# A Nanobody on the Strands of RusA: A Study in Charge, Shape and Loop Chemistry

The residue that gives this site its character is a glutamate on a β-strand, an acid on a surface that also offers greasy side chains and several strongly basic ones. The surface belongs to the crossover junction endodeoxyribonuclease RusA, an enzyme that resolves Holliday junctions in DNA. A binder here has to answer charge with charge while still covering the nonpolar ground between. The one studied is a nanobody, a single antibody domain that reaches its target mainly through three loops, CDR1, CDR2 and CDR3.

Target sequence: MTERIEFVLPYPPTVNTYWRRRGSTYFVSKAGERYRRDVALIVRQQRLKLNLSGRLAIKIIAEPPDKRRRDLDNILKAPLDALTHAGLLIDDEQFDEINIVRGQRVPGGRLGVKIYKIESE
Starting nanobody sequence: EVQLVESGGGLVQAGGSLGLSCSASGLLSSIYYSGWYRQAPGKQREFVARIFSDGSTDYADTVKGRFTISRDNAKNTVYLQMNSLKPEDTAVYYCSSLDWDFDDYWGQGTLVTVSS

Predicted structure:
């Protein structure tokens, strides 16, 4: 039974870089579109277009590309949006548990991602 | 208890090759990455190479093109192939793994000596 999905994503743009604002509406920026595309390729290559249903948990190990201080919550939205857009899950509202920690710096940056179903329900 | 056991260390001439392996025993959680670090006498421990659960790899600049990390999931074993060895590669090499609960595991180390 495949209960867990583990993979690596590129380090995401921040929330302020991922979305752009025009008047009172938001749209995905050029950087956001590229991130979506990169994530979609990974999801397809690893055969992860699963449209997971039900309640989910996600663990993220964020490995930043440099020494700049970055708020963990500012990097969270882009990967959730991109994974939803790529078809791994239906809606990022499905996550009942989110655990994100800062790991070590690595060249280019990296996100370790683990997603699993919450089976106590 | 989880134990990581390195093997394959020894004495080798400069320009030569050596293969290291790291076997895990005991109950091991789902692993995010496994890798190799090294520590030369009087120096700080430094990153060498690691392999992630999805098969992607990462190398220190000082070893790129000379060292190759690989994994055999059936044997729960990680390998480091070291080619074109230099005296500067002399160190104790440690196997390490990080699991998804953020616990790390370390081996006791294996000595690699590269003579000129």
């Amino acid at each position: 039974m495949t209960e867990r999905i583990e993979f690596v994503l590129p380090y995401p743009p921040t929330v302020n870089t991922y979305w752009r604002r025009r008047g009172s509406t938001y749209f995905v920026s050029k950087a956001g579109e590229r991130y979506r595309r990169d994530v979609a390729l990974i999801v397809r290559q690893q055969r992860l277009k699963l449209n997971l249903s039900g309640r989910l948990a996600i663990k993220i190990i964020a490995e930043p590309p440099d020494k700049r201080r970055r708020d963990l919550d500012n990097i969270l939205k882009a990967p959730l949006d991109a994974l939803t857009h790529a078809g791994l899950l239906i809606d990022d509202e499905q996550f009942d548990e989110i655990n994100i920690v800062r790991g070590q710096r690595v060249p280019g940056g990296r996100l370790g991602v683990k997603i699993y179903k919450i089976e106590s329900e | 208890e989880v134990q990581l056991v390195e093997s394959g260390g020894g004495l080798v001439q400069a320009g030569g090759s050596l293969g290291l392996s790291c076997s895990a025993s005991g109950l091991l959680s789902s692993i995010y990455y496994s890798g190799w670090y090294r520590q030369a006498p009087g120096k700080q421990r430094e990153f060498v190479a690691r392999i992630f659960s999805d098969g992607s790899t990462d190398y220190a600049d000082t070893v790129k093109g000379r060292f190759t990390i690989s994994r055999d999931n059936a044997k729960n074993t990680v390998y480091l192939q070291m080619n074109s060895l230099k005296p500067e590669d002399t160190a104790v090499y440690y196997c390490s793994s990080l699991d998804w609960d953020f616990d790390d595991y370390w081996g006791q180390g294996t000595l690699v000596t590269v003579s000129s």

Every structure and every verdict on binding below is computed from a modelled interface; nothing has been measured. Residues are numbered sequentially along each chain, not by an antibody scheme.

The glutamate is the target's E63. Around it on the strands lie E6, F7, V8, K59, I61, V101, R110, G112, V113 and K114, with Q104 and V106 on loops. In the starting model, the binder's Y32 (CDR1) packs on I61, E63 and G112 and hydrogen-bonds to E63, while R50 (CDR2) forms a salt bridge with the same acid. From CDR3, W100 covers E6, I61, G112, V113 and K114, D101 pairs with K59, and F102 rests on I61 and V101. Each variant below is compared with the working design, the best version so far.

1. The first variant carries two mutations, L28I in CDR1 and W100F in CDR3. L28 has no steady contact with the target; W100 is the broad aromatic residue just described. With both installed, the nanobody is predicted to prove a far superior binder, and both are carried forward. F100 still packs on E6, G112, V113 and K114, gives up I61 and reaches F7. Elsewhere, D101 now also packs on K114, and Y37 hydrogen-bonds to Q104. The smaller ring may fit this patch more easily while staying aromatic, though L28I came with it and the gain cannot be strictly divided.

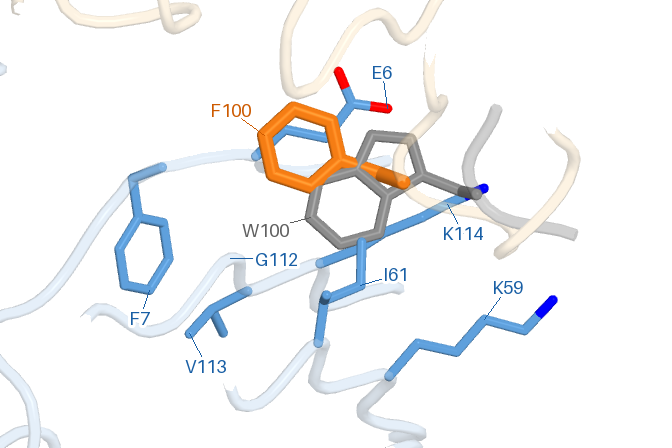
W100F in close-up, with the old side chain gray, the new one orange and the target's E6, F7, K59, I61, G112, V113 and K114 blue. These views use one predicted model apiece and draw its polar contacts as dashes; the text goes by what most predictions agree on, which may be fewer bonds.

2. The next variant has a single mutation, D101F in CDR3. In the working design D101 forms salt bridges with the target's K59 and K114 and packs on K114. The D101F variant shows far poorer predicted binding, and the working design stands. The model does not place F101 reliably, so no new contacts can be read. The probable reason is charge: phenylalanine offers nothing to pair with two lysines.

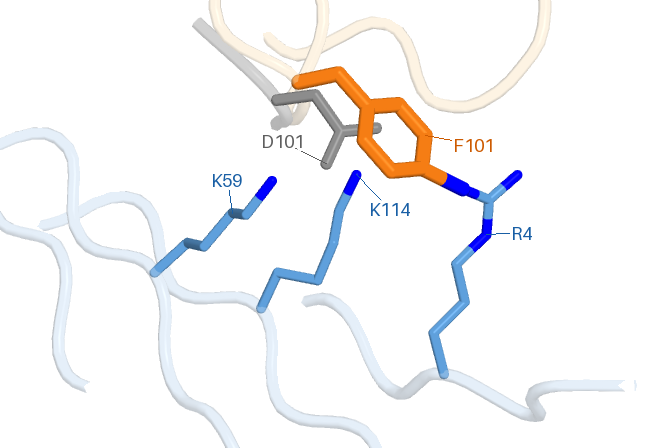
D101F in close-up, beside the target's R4, K59 and K114.

3. Three mutations come together here: S30D in CDR1, D58F in CDR2 and F100Y in CDR3. S30 hydrogen-bonds to the target's E6, D58 packs on V106, and F100 covers E6, F7, G112, V113 and K114. Computed affinity after the three stands below that of the working design, which is kept. D30 now sits against E6, acid facing acid. F58 packs on P107 instead of V106, and Y100 keeps its contacts except F7. D54 gains a salt bridge with R110, but Y37 loses its hydrogen bond to Q104. Repulsion between D30 and E6 may contribute, though the bundle does not isolate it.

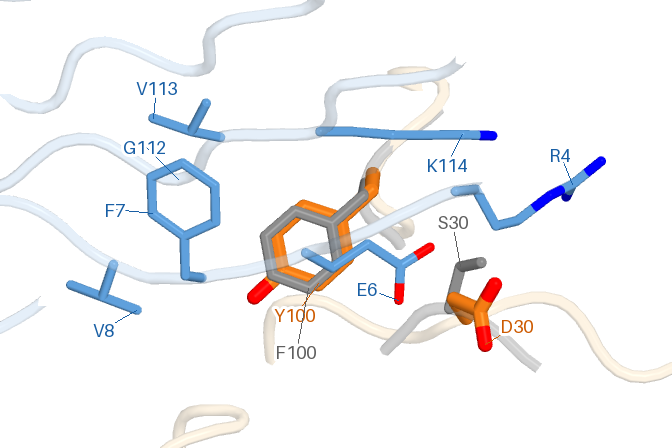
F100Y and S30D in close-up, with the target's R4, E6, F7, V8, G112, V113 and K114.

4. This variant combines I31L in CDR1, F52I in CDR2 and D99S in CDR3. I31 has no steady target contact, F52 packs on R110, and D99 only grazes I61. The likely effect of the trio, by prediction, is that binding gets stronger, and all three mutations join the working design. I52 still packs on R110, and S99 grazes I61 as D99 did. Y32 gains a hydrogen bond to R110 and R50 one to Q104, although R50 also lies near the like-charged R110, and S56 loses its hydrogen bond to R110. A compact side chain at 52 may suit this spot better than a ring, but the credit remains shared.

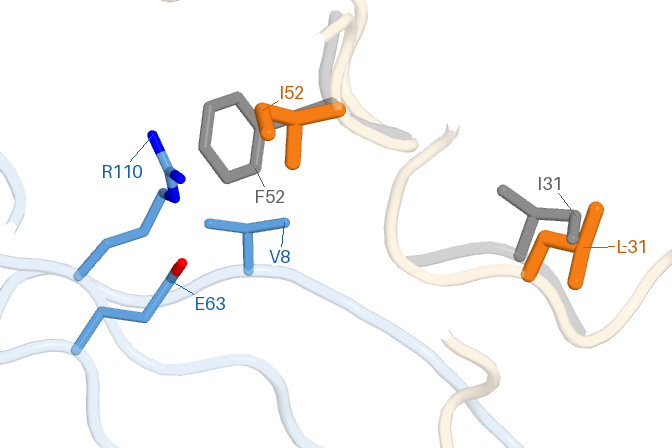
F52I and I31L in close-up, near the target's V8, E63 and R110.

5. Now Y32H in CDR1 is joined by D101Q and F102Y in CDR3. Y32 packs on the target's I61, E63 and G112 and hydrogen-bonds to E63 and R110; D101 pairs with K59 and K114; F102 packs on K59, I60, I61, N99 and V101. It is predicted binding to RusA that is assessed, and this variant binds far less strongly than the working design, which is retained. None of the three new residues has a dependable position in the model. Glutamine is polar but uncharged, so losing the acid opposite two lysines is a plausible part of the cause.

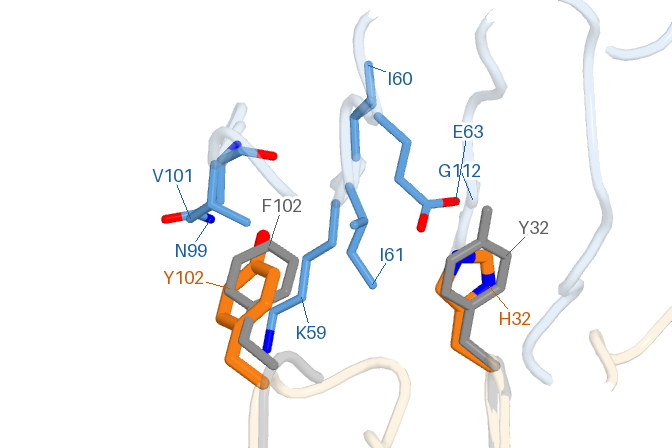
F102Y and Y32H, with the variant laid onto the earlier design's pose, near the target's K59, I60, I61, E63, N99, V101 and G112.

6. Three mutations again: Y32G and Y33E in CDR1, with D54G in CDR2. Y32 holds the contacts just listed, Y33 lightly touches the target's E63, and D54 packs on V8. With these installed, the nanobody is expected to prove a far inferior binder, and the working design is unchanged. The model gives no trustworthy placement for the new residues. Glycine at 32 removes the whole ring, and E33 brings an acid towards E63; either could hurt, and the bundle cannot say which.

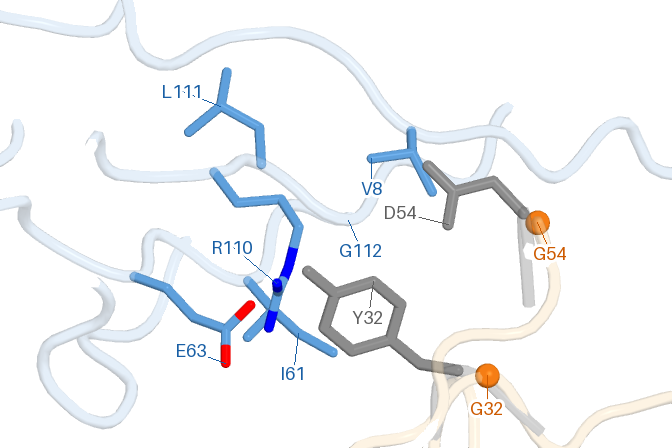
Y32G and D54G, with the variant laid onto the earlier design's pose, near the target's V8, I61, E63, R110, L111 and G112.

7. Y32F, alone, tests the tyrosine's hydroxyl. Y32 packs on the target's I61, E63 and G112 and hydrogen-bonds to E63 and R110. The Y32F variant shows essentially unchanged predicted binding, so the mutation is not adopted. F32 loses both hydrogen bonds but packs on V8, I61, E63, R110, L111 and G112. S30 releases E6, R50 releases Q104, and two binder acids draw near target acids, D58 near E63 and D101 near E6. Broader packing by the ring may offset the lost polar contacts.

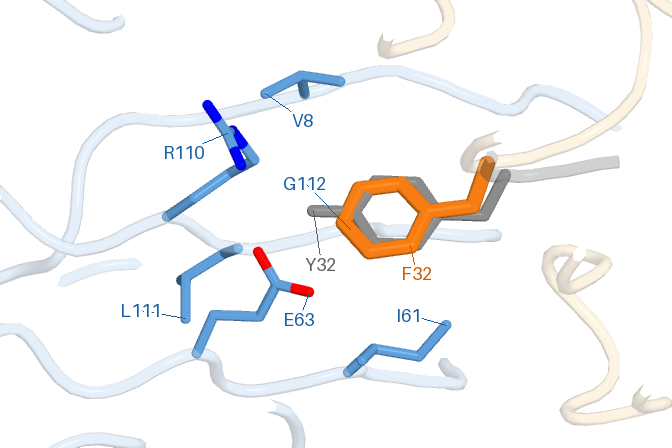
Y32F in close-up, among the target's V8, I61, E63, R110, L111 and G112.

8. The mutations here are S29R in CDR1, S56W in CDR2 and F100M in CDR3. S29 lightly touches the target's R4 and E6, S56 grazes R110, and F100 packs on E6, G112, V113 and K114. Affinity after the three is predicted to stand far below that of the working design, which remains in place. R29 finds no steady contact, W56 still only grazes R110, and M100 keeps the old contacts and adds I61. Hydrogen bonds from S30 to E6, Y32 to R110 and R50 to Q104 disappear. Methionine lacks the aromatic ring, a possible factor, but the contacts do not explain so large a drop.

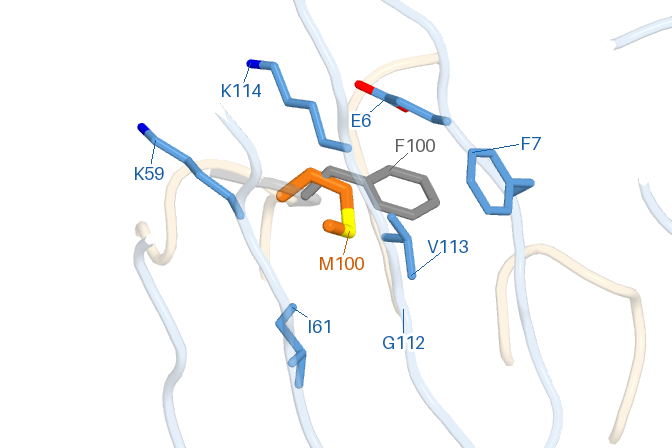
F100M in close-up, with the target's E6, F7, K59, I61, G112, V113 and K114.

9. I52P is a single mutation in CDR2, where I52 packs on the target's R110. Its likely effect, by prediction, is that binding gets much weaker, and I52 stays. P52 still packs on R110, and Y32 now does so too, while S30 loses its hydrogen bond to E6. The contacts alone hardly account for the fall. Proline restricts the backbone, so a disturbed loop is a reasonable inference.

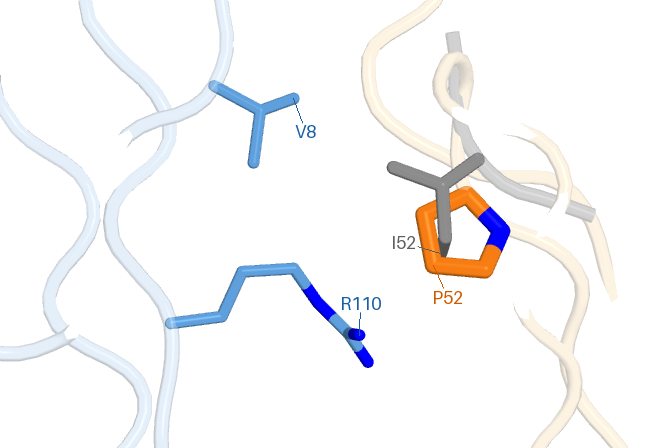
I52P in close-up, beside the target's V8 and R110.

10. This variant brings S56W and D58I in CDR2 together with F102Y in CDR3. S56 grazes the target's R110, D58 forms a salt bridge with R110, and F102 packs on K59, I60, I61, N99 and V101. It is again modelled binding to RusA that is judged, and the variant binds far less strongly than the working design, which is kept. W56 packs on R110, while I58 turns to V106 and P107. Y102 packs on K59, I61 and V101 and hydrogen-bonds to the backbone of I60 and N99. D54 takes up a salt bridge with R110, but S30 and Y32 lose their hydrogen bonds to E6 and R110. Losing the acid at 58 may matter, though D54 partly replaces it and the other mutations cloud the picture.

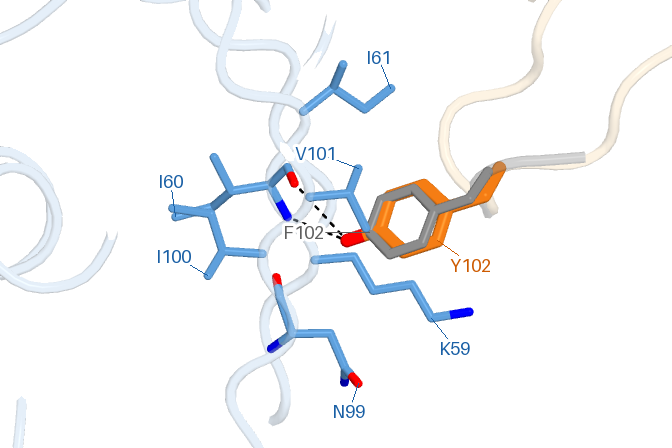
F102Y in close-up, with the target's K59, I60, I61, N99, I100 and V101.

11. I52F in CDR2 is combined with F100Y and D101G in CDR3. I52 packs on the target's R110, F100 on E6, G112, V113 and K114, and D101 pairs with K59 and K114. With all three installed, the nanobody is predicted to prove a far inferior binder, and none is carried forward. F52 keeps R110, and Y100 keeps its contacts and adds F7. G101 merely brushes the two lysines. S56 gains a hydrogen bond to R110, while those from S30 to E6 and Y32 to R110 are lost. The missing acid at 101 is the likeliest contributor, since glycine has no side chain to form a salt bridge.

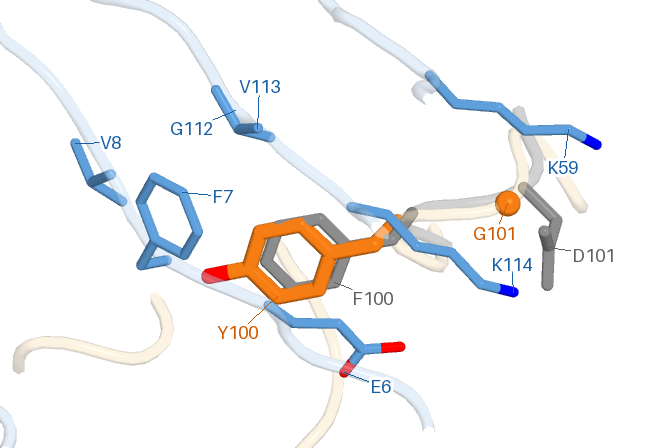
F100Y and D101G in close-up, near the target's E6, F7, V8, K59, G112, V113 and K114.

12. Here I52L in CDR2 accompanies S99D and D104E in CDR3. I52 packs on the target's R110, S99 grazes I61, and D104 has no steady contact. The variant shows about the same predicted binding, and the working design is left as it was. L52 still packs on R110, D99 still grazes I61, and E104 stays clear of the target. Y32 packs on L111 but loses its hydrogen bond to R110, as R50 does to Q104. Leucine and isoleucine are alike in size and greasiness, which fits the small effect.

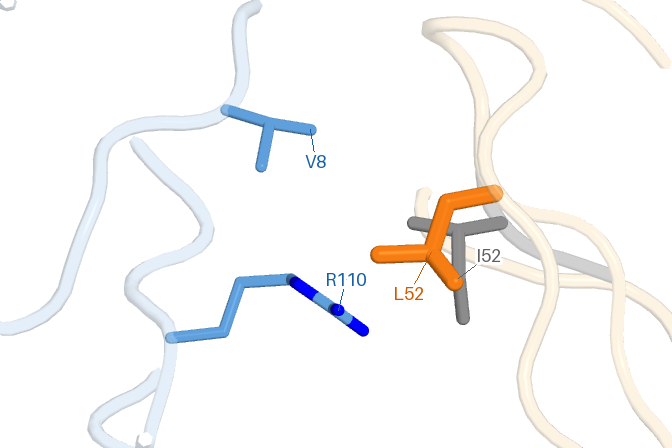
I52L in close-up, beside the target's V8 and R110.

13. S34V is a single mutation in CDR1, at a position with no steady target contact. Affinity after S34V is predicted to stand above that of the working design, and the mutation is carried forward. V34 does not touch the target either. F47, a framework residue, now packs on Q104, while the hydrogen bonds from Y32 to R110 and R50 to Q104 are lost. These contacts do not clearly explain the gain; a nonpolar side chain may simply sit better within the nanobody itself.

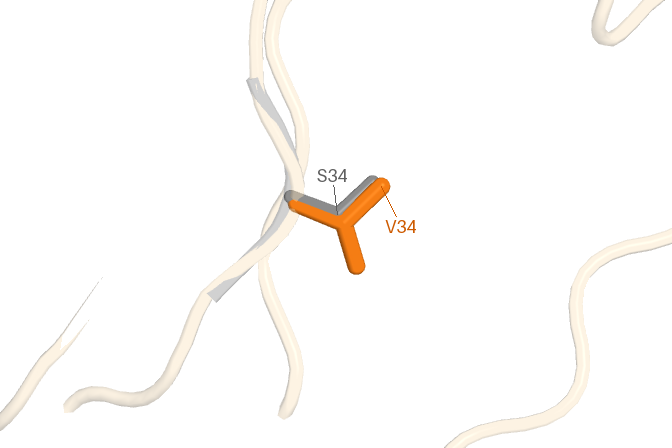
S34V in close-up, with no target residue near enough to be drawn.

14. S99G is a single mutation in CDR3, where S99 only grazes the target's I61. Its likely effect, by prediction, is that binding gets much weaker, and S99 is retained. G99 grazes I61 just as before, but its neighbour D101 loses the salt bridges with K59 and K114 and its packing on K114. F100 packs on K59 and hydrogen-bonds to it through its own backbone, and Y32 regains a hydrogen bond to R110. Glycine is flexible, so the loop may no longer hold D101 where the lysines need it.

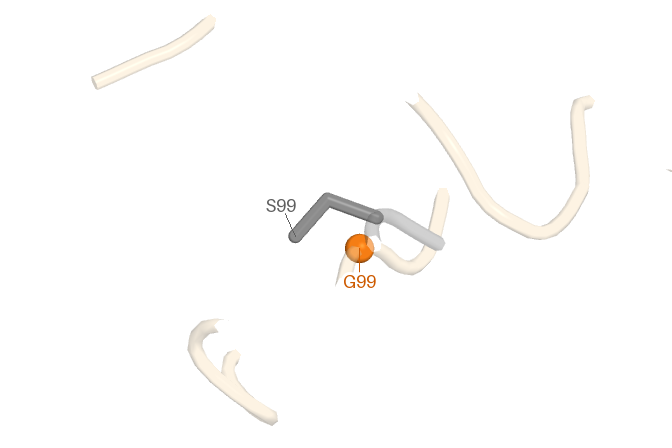
S99G in close-up, with no target residue near enough to be drawn.

15. I52M and S56I in CDR2 are tried with F100M in CDR3. I52 packs on the target's R110, S56 grazes it, and F100 covers E6, G112, V113 and K114. Judged on predicted binding to RusA, the variant binds far less strongly than the working design, which stands. The model settles on no reliable position for the new side chains. Loss of the aromatic ring at 100 may contribute, but the bundle does not single it out.

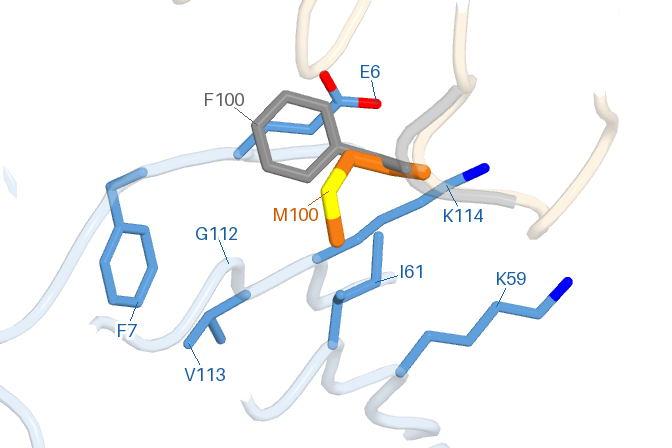
F100M in close-up, with the target's E6, F7, K59, I61, G112, V113 and K114.

16. D58N in CDR2 is paired with S99L in CDR3. D58 forms a salt bridge with the target's R110, and S99 grazes I61. With both installed, the nanobody is predicted to prove a far inferior binder, and neither is adopted. Neither new residue is placed with confidence. Asparagine is close to aspartate in size but carries no charge, so the lost pairing with R110 is a plausible factor, alongside the bulk of L99.

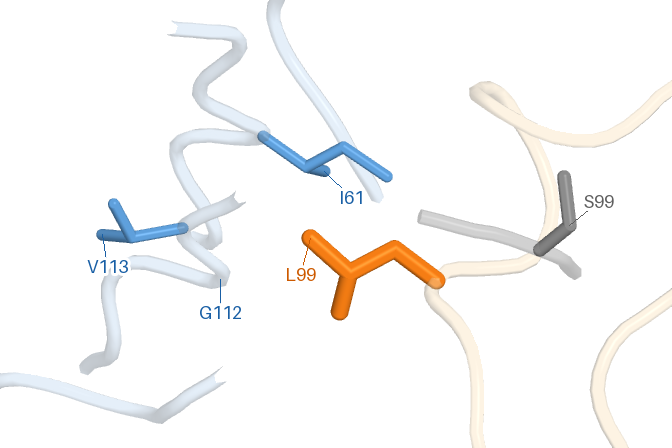
S99L in close-up, near the target's I61, G112 and V113.

17. F102E is a single mutation in CDR3. F102 packs on the target's K59, I60, I61, N99 and V101. The F102E variant shows far poorer predicted binding, and F102 stays. E102 has no dependable position in the model. A charged side chain is poorly suited to a largely nonpolar patch, and the nearby K59 evidently does not compensate in the prediction.

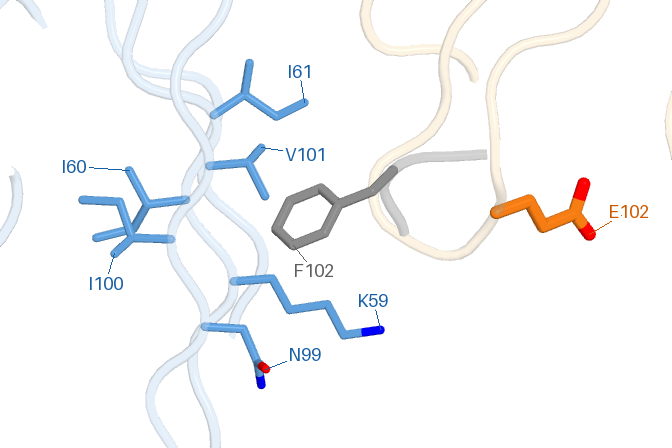
F102E, with the variant laid onto the earlier design's pose, near the target's K59, I60, I61, N99, I100 and V101.

The overall best is therefore the working design as it stood after S34V, carrying L28I, I31L, S34V, F52I, D99S and W100F. It is predicted to bind far better than the starting nanobody.

Final nanobody sequence: EVQLVESGGGLVQAGGSLGLSCSASGLISSLYYVGWYRQAPGKQREFVARIISDGSTDYADTVKGRFTISRDNAKNTVYLQMNSLKPEDTAVYYCSSLSFDFDDYWGQGTLVTVSS

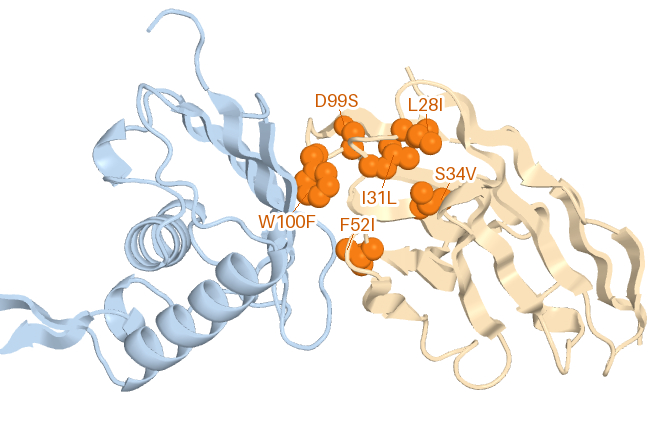
The whole final complex, target pale blue and nanobody pale orange, with the side chains that differ from the start shown as orange spheres.

What the predictions favor on this target is a CDR3 that sets an acid between two aromatic rings. Position 101 needs aspartate facing K59 and K114: phenylalanine alone was far worse, and glutamine and glycine fell in losing bundles. Position 102 wants phenylalanine over I60, I61 and V101. Glutamate there is strongly disfavored, and tyrosine appeared only in losing combinations. Position 100 favors phenylalanine against E6, G112, V113 and K114, with tyrosine and methionine doubtful for the same reason.

In CDR1, position 32 calls for an aromatic ring beside I61, E63 and G112; the hydroxyl seems dispensable. In CDR2, position 52 suits isoleucine or leucine against R110, and proline is to be avoided. Aspartate at 58 is the safer choice opposite R110, since every replacement came in a losing bundle. R50 pairs with E63 in the final model but was never varied, so its importance is untested.

Residues that hardly touch the target still count. Position 99 tolerates serine and probably aspartate, but not glycine, and valine at 34 helps without any contact of its own. Above all, the predictions advise against stripping the acid that faces the lysines, burying charge in the greasy patch, or adding an acid near E6 or E63.